# Mutating a nanobody against RidA

The target was the enamine deaminase RidA from Amycolatopsis coloradensis.

Target sequence: MSLRHIDPEGLHPVPGVLSHAVVVPEAGLVYLSGQVAWNPAGELVGAGDHGRQAQQIVRNIDIALAAAGTDRSHVVKETIYIADYSPDVVQPIIDALRKGVTTPPPAQTIVGVATLYSPEFLLEIDIVATL

Starting nanobody, numbered sequentially like the target: DVQLVESGGGSVQAGGSLRLSCAASGRTISNMFMAWFRQAPGKEREFVVAINVKLGATSYADSVKGRFTISVDNAKDTVYLQMNSLKPEDTAVYYCAAAEDIVGNGIRYRYWGLGTQVTVSS

In silico complex, binder last:
Amino acid sequence: MSLRHIDPEGLHPVPGVLSHAVVVPEAGLVYLSGQVAWNPAGELVGAGDHGRQAQQIVRNIDIALAAAGTDRSHVVKETIYIADYSPDVVQPIIDALRKGVTTPPPAQTIVGVATLYSPEFLLEIDIVATL
Amino acid sequence: DVQLVESGGGSVQAGGSLRLSCAASGRTISNMFMAWFRQAPGKEREFVVAINVKLGATSYADSVKGRFTISVDNAKDTVYLQMNSLKPEDTAVYYCAAAEDIVGNGIRYRYWGLGTQVTVSS
């Protein structure tokens, strides 16, 4: 079994600690590290705004999936961690995740959490996709 | 706190080599993430390479893989960037950056040098 660890161009790498994507070729699957709203310059986008963080997170997901040779139409599981949860922040997050995708939606978990890493991080999204 | 001073920039013809240095003072770098970024005129600052100094793990931007090598001299608290096979597209101000901690599955570089100019003529 030959796992493929990917730190894609355009995502901020954390050498020796995590890979942004790991491909499991025998299963035909890719797992992403949980994505937060870092941009390529290492700045948090959308402080205080779940929807804006979701938009940046989806850009980061697209970069990671493309580097693995797949895309968001192949997502089979998404797990959405929301800090400062309220029901009204969910729809903007889902809208961002579904933009440009016409396939049936993936299996989904949404949970509210007390904090993610520090107060400015409102959203983290884990992805599993097929190749 | 950490102060970073880059040196070794200059002008070189395409295909040539340069070695940049980043001397850190104020704290040791042995447990830090160290990185080089670059910024060409009119463009956004872009990632070049990072090293987890404690573990020795590195990550390079695709545009420099195979041509650039980062290394560390822990005794001197100095990070080096060996740049070979230079291209006009490598022309930029190169910035050394340092971080102590991982933030939200990324690295927030808190300490930055003032940069050193690299110019590659064709």

All structures and mutational effects described here were inferred by computation, and none was measured.

## I102V+N105S+I107V

In the binder's CDR3, I102 lay against target V14 and V17, I107 against V14, and N105 touched L18 while hydrogen bonding to the target's G34 backbone. Versus the starting sequence, the variant was predicted to be the stronger binder, and it became the parent sequence.

Both valines kept their predecessors' contacts. S105 gave up L18, retained the G34 bond and added a backbone hydrogen bond to target H20, while binder R45 paired with target E43. Smaller side chains may have seated the loop better, though no single mutation could be credited.

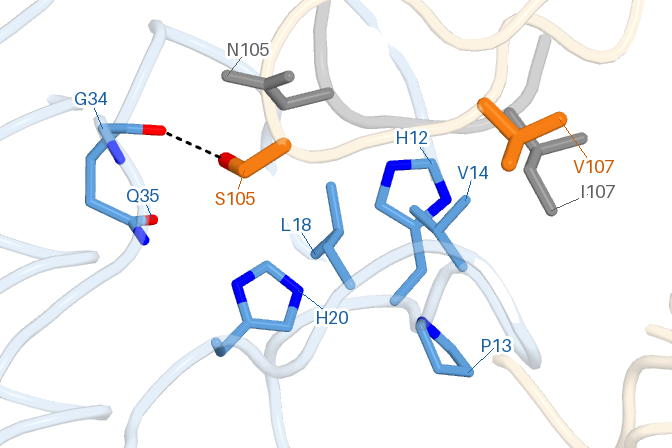
N105S and I107V near target V14, H20 and G34, with old side chains gray, new ones orange and target residues blue. Only one of the repeated predictions is pictured each time, with dashes for its possible hydrogen bonds; the discussion ignores those that don't recur across predictions.

## F33E

Binder F33, in CDR1, rested on target V14, P15 and V17. With glutamate there, the modelled hold on the target loosened sharply, and the parent was kept.

No reliable binding arrangement emerged. A carboxylate was probably a poor replacement for an aromatic ring against valine and proline, which offer nothing to offset its charge.

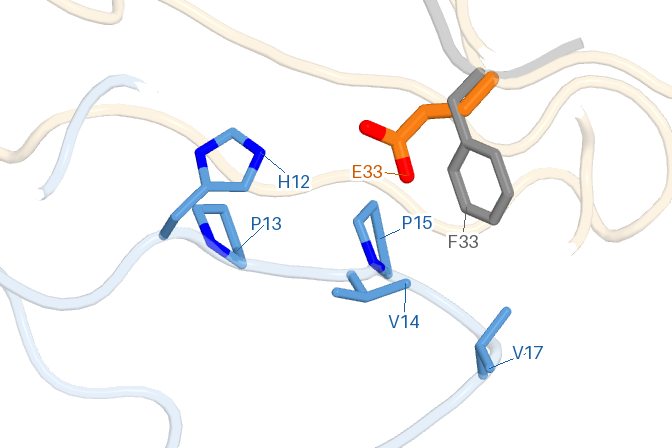
F33E beside target V14, P15 and V17.

## M32F+N52V+A99G

Binder N52, in CDR2, touched target P15 and hydrogen bonded to its backbone; M32 in CDR1 and A99 in CDR3 had no consistent target contact. With these mutations, the predicted association improved greatly, and all three were carried forward.

V52 traded the hydrogen bond for nonpolar contact across target V14, P15 and V17, taking over some packing from binder F33 and V102. Binder G104 gained a backbone hydrogen bond to target Y117. Valine plausibly suited this hydrophobic patch, but F32 and G99, still without steady contacts, could have helped by shaping the loops.

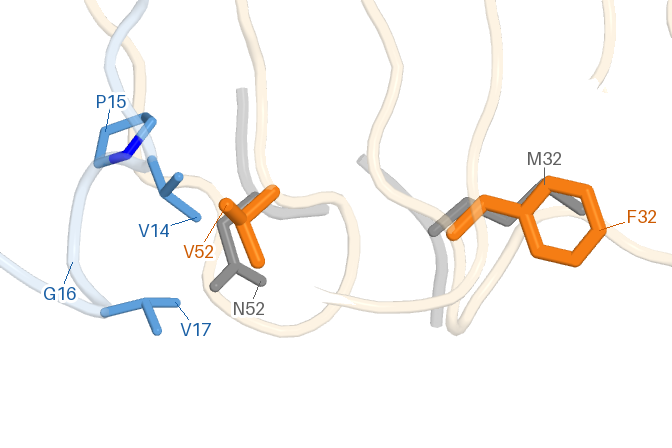
N52V and M32F, with target residues V14 through V17.

## L55K+E100D+D101E

Binder L55, in CDR2, sat against target G16, while E100 and D101 in CDR3 made no lasting contact. The computed effect was much poorer target engagement, so the parent stayed.

None of the new residues settled on the target, and binder V52 lost target V14 and V17. Lysine may have preferred solvent to the glycine surface, or the acidic swaps may have disturbed CDR3.

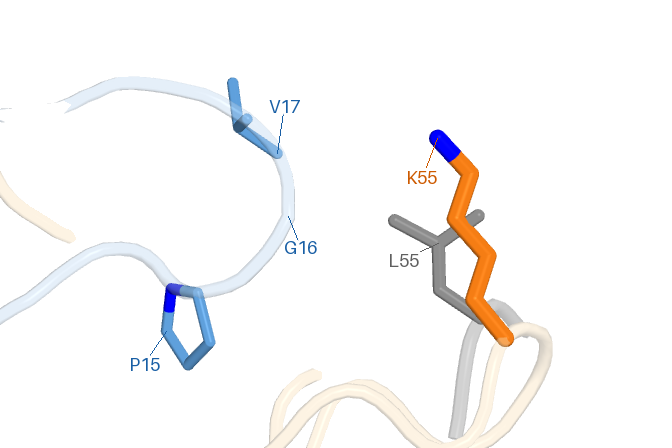
L55K near target P15, G16 and V17.

## F33I+T58N+G104L

Binder F33 touched target V14, T58 in CDR2 grazed P15, and G104 bonded through its backbone to target Y117. The calculations indicated that this combination strongly disfavored complex formation, and it was dropped.

The complex could not be modelled with confidence. Leucine may have crowded a turn suited to glycine, although losing the ring at binder position 33 was another candidate.

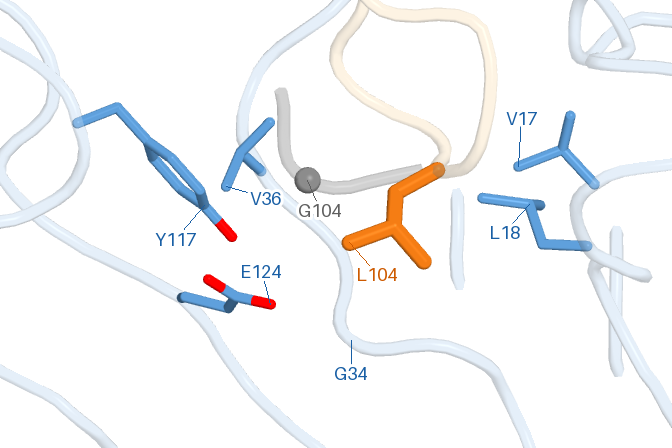
G104L laid onto the parent's pose, near target L18, V36 and Y117.

## A57L+T58I+V102A

Binder A57, in CDR2, lay on target P15, T58 brushed the same proline, and V102 met target V14. With these mutations applied, binding was expected to weaken severely, and the parent was retained.

The model gave no dependable placement. Extra bulk beside the proline and reduced coverage of the target valine were both plausible, inseparable causes.

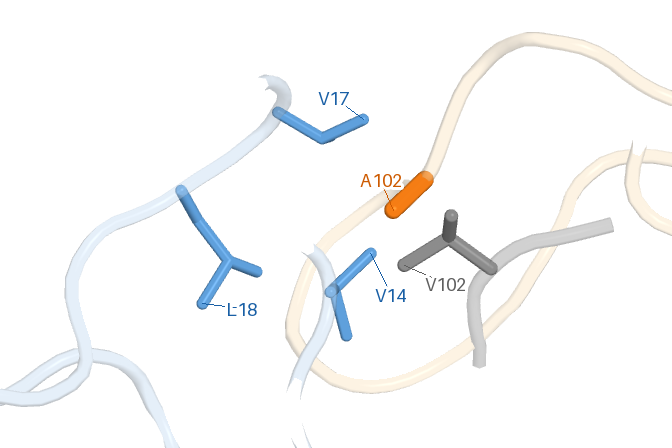
V102A beside target V14, V17 and L18.

## V52G

Binder V52 spanned target V14, P15 and V17. Versus the parent, the glycine variant was predicted to be the weaker binder, and valine stayed.

G52 only skimmed target P15. Binder F33 and V102 picked up some of the vacated contacts, but binder L55 left target G16. This compensation may have limited the damage, yet the single mutation suggested that valine's side chain contributed in its own right.

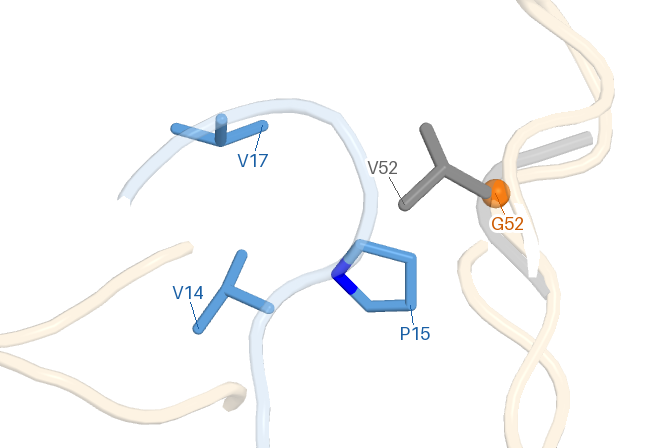
V52G facing target V14, P15 and V17.

## R108E

Binder R108, in CDR3, lay against target W38, hydrogen bonded to S118 and formed a salt bridge with E120. Once glutamate was present, the predicted grip slackened considerably, and the mutation was discarded.

E108 kept target W38 but lost both polar interactions, and binder V102 slipped off target V14. Placing a negative charge near target E120 probably turned attraction into repulsion.

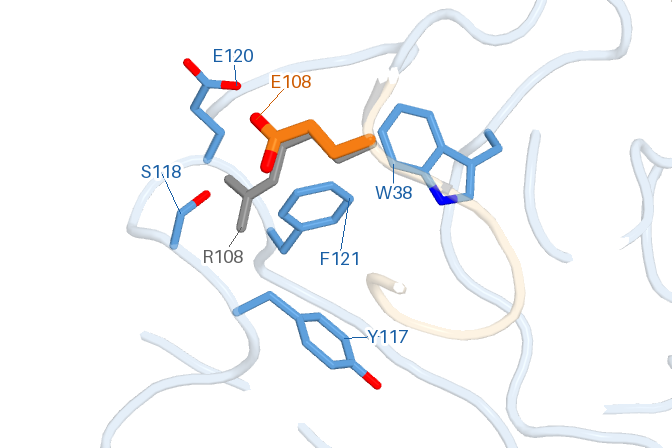
R108E among target W38, S118 and E120.

## S105D

Binder S105 made a backbone hydrogen bond to target H20 and also bonded to the target's G34 backbone. With aspartate, the modelled association deteriorated badly, leaving the parent in place.

D105 kept the backbone bond and added hydrogen bonds and packing with target H20 and Q35, but lost G34; binder V102 again left target V14. The added contacts did not explain the result. Stripping water from a carboxylate may have cost more than they returned.

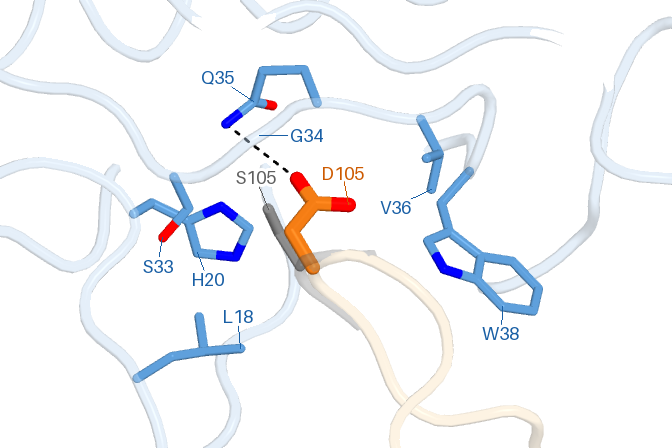
S105D near target H20, G34 and Q35.

## S59D+S105G+Y109F

Binder S59, in CDR2, touched target P13 and P15, S105 bonded to target H20 and G34, and Y109 in CDR3 just reached target H12. The predicted effect on engagement was a steep reduction, so the parent stood.

No trustworthy complex was obtained. Aspartate would bring charge against the prolines, while glycine would remove a hydroxyl and loosen CDR3; either could have contributed.

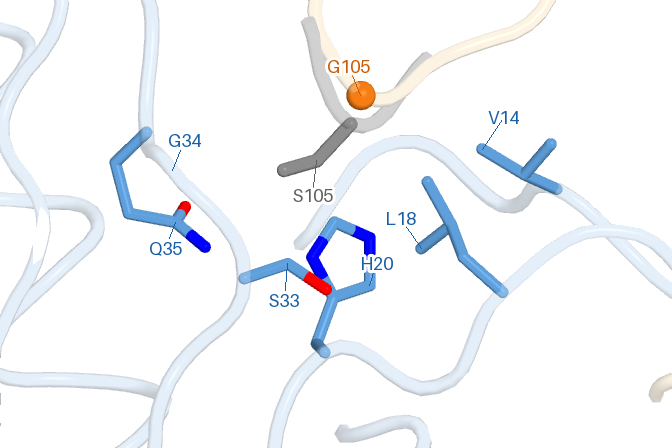
S105G with target L18, H20 and G34.

## L55A+G104L+S105D

Binder L55 covered target G16, G104 bonded to target Y117, and S105 to target H20 and G34. The calculations found this set highly unfavorable for complex formation, and it was set aside.

The binder's position became uncertain. S105D had been costly alone and might have sufficed here, so little could be concluded about its companions.

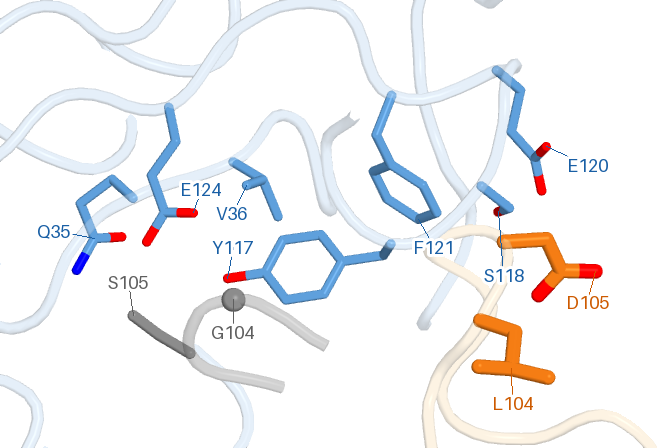
S105D and G104L placed on the parent's pose, near target Q35, V36 and Y117.

## G106W

Binder G106, in CDR3, made only glancing contact with target H12, V14 and W38. When tryptophan was introduced, binding was predicted to strengthen, and this design became the parent sequence.

W106 nestled against target L11, H12, H20, W38 and N39. The broad indole probably filled space that glycine had left empty among these partly aromatic residues. That apparently outweighed losing binder R45's salt bridge with target E43 and binder F37's contact with target A41.

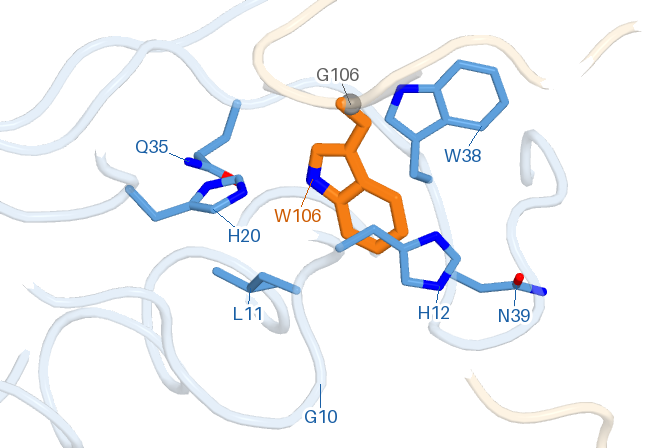
G106W among target L11, H12, H20, W38 and N39.

## G104A+S105V+R108L

Binder G104 bonded to target Y117; S105 touched target L18 and bonded to H20 and G34; R108 met target W38 and S118. Versus the parent, this variant was computed to be a far weaker binder, and it was not kept.

The binder shifted on the target. A104 barely reached target Y117, V105 moved onto that tyrosine, and L108 lay against target E120 and F121. Nonpolar packing apparently could not replace the hydrogen bonds that had positioned CDR3.

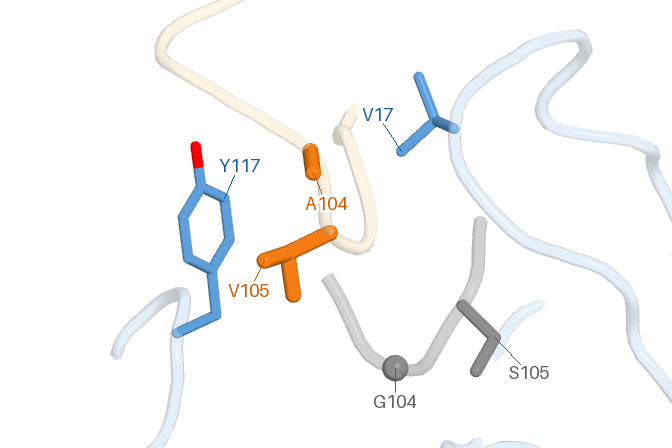
S105V and G104A near target V17 and Y117, with the old binder laid onto the new pose.

## F33A+V52L+Y109I

Binder F33 touched target V14, V52 covered V14, P15 and V17, and Y109 lightly brushed target H12. With these mutations present, the expected hold loosened drastically, and the parent was unchanged.

No convincing binding mode remained. Every replacement tried for binder F33 had now fared poorly, consistent with a need for its ring, although only glutamate was tested alone.

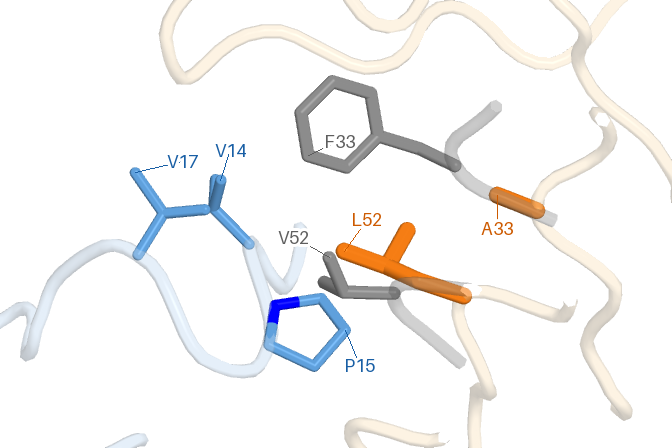
V52L and F33A beside target V14, P15 and V17.

## A57L+S59G+S105A

Binder A57 and S59 both met target P15, with S59 also on P13, while S105 engaged target L18, H20 and G34. The predicted association deteriorated greatly, so the mutations were left behind.

The model could not settle on a complex. Leucine may have been too large beside the proline, and alanine could not supply serine's hydroxyl, but neither was isolated.

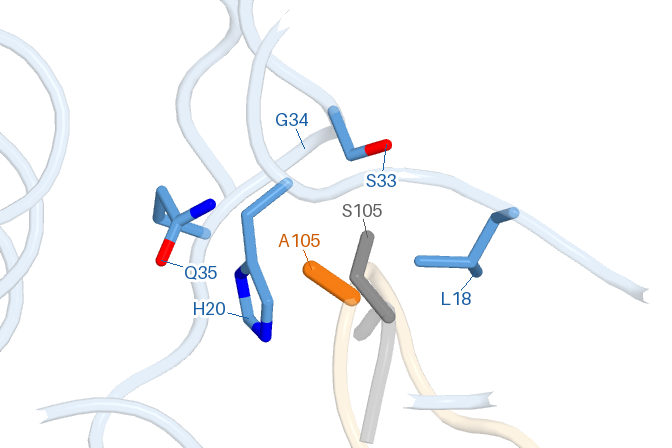
S105A near target L18, H20 and G34.

## V103I+S105R+Y109I

Binder V103, in CDR3, packed against target W38, Y117 and F121 and made a backbone hydrogen bond to W38. Binder S105 engaged target L18, H20 and G34, and Y109 grazed target H12. Computed engagement fell far below that of the parent, which was kept.

Again the pose was unresolved. Arginine probably overfilled the site occupied by serine, though the isoleucines could have shared the blame.

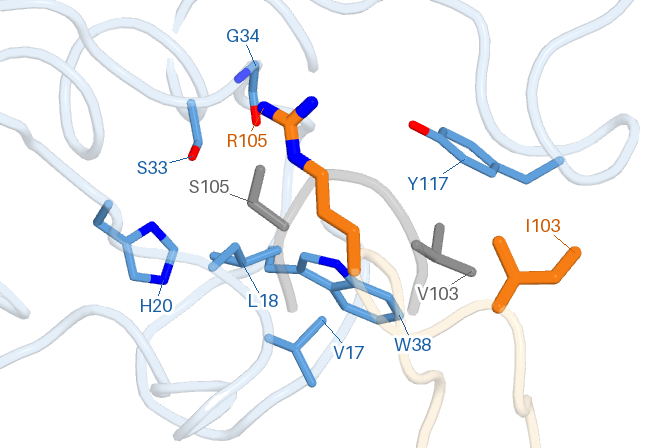
S105R and V103I overlaid on the parent's pose, near target H20, G34, W38 and Y117.

## M32F+N52V+A99G+I102V+N105S+G106W+I107V

The best design combined these mutations. It had a confidently modelled interface and was predicted to bind far better than the starting nanobody.

Final sequence: DVQLVESGGGSVQAGGSLRLSCAASGRTISNFFMAWFRQAPGKEREFVVAIVVKLGATSYADSVKGRFTISVDNAKDTVYLQMNSLKPEDTAVYYCAAGEDVVGSWVRYRYWGLGTQVTVSS

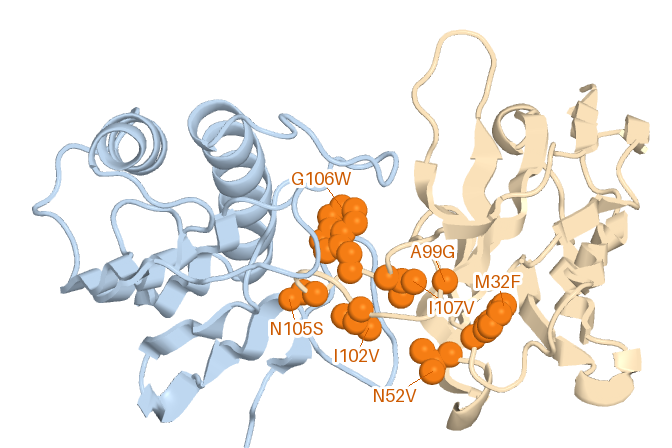
The final complex, with the target pale blue, the binder pale orange and side chains differing from the start as orange spheres.

## What this target wanted from a binder

The predictions favored nonpolar coverage of the target loop from P13 to V17. Binder F33 and V52 had the clearest support, with V102 and V107 on target V14, L55 on G16, and small A57 and S59 against P15. Framework F37 and F47 added contact with target H12.

In CDR3, they favored V103 against target W38, Y117 and F121, followed by compact G104 and S105, whose hydrogen bonds reached target Y117, H20 and G34. Binder position 106 benefited from a large aromatic side chain near target H12, H20 and W38. Arginine suited position 108, beside target W38, S118 and the acidic E120, although its salt bridge did not persist in the final model.

The clearest things to avoid were negative charge at binder positions 33, 105 and 108, and removal of the side chain at 52. Added bulk at 57 or 104, and other replacements of S105, also accompanied large predicted losses, but only in combination with other mutations.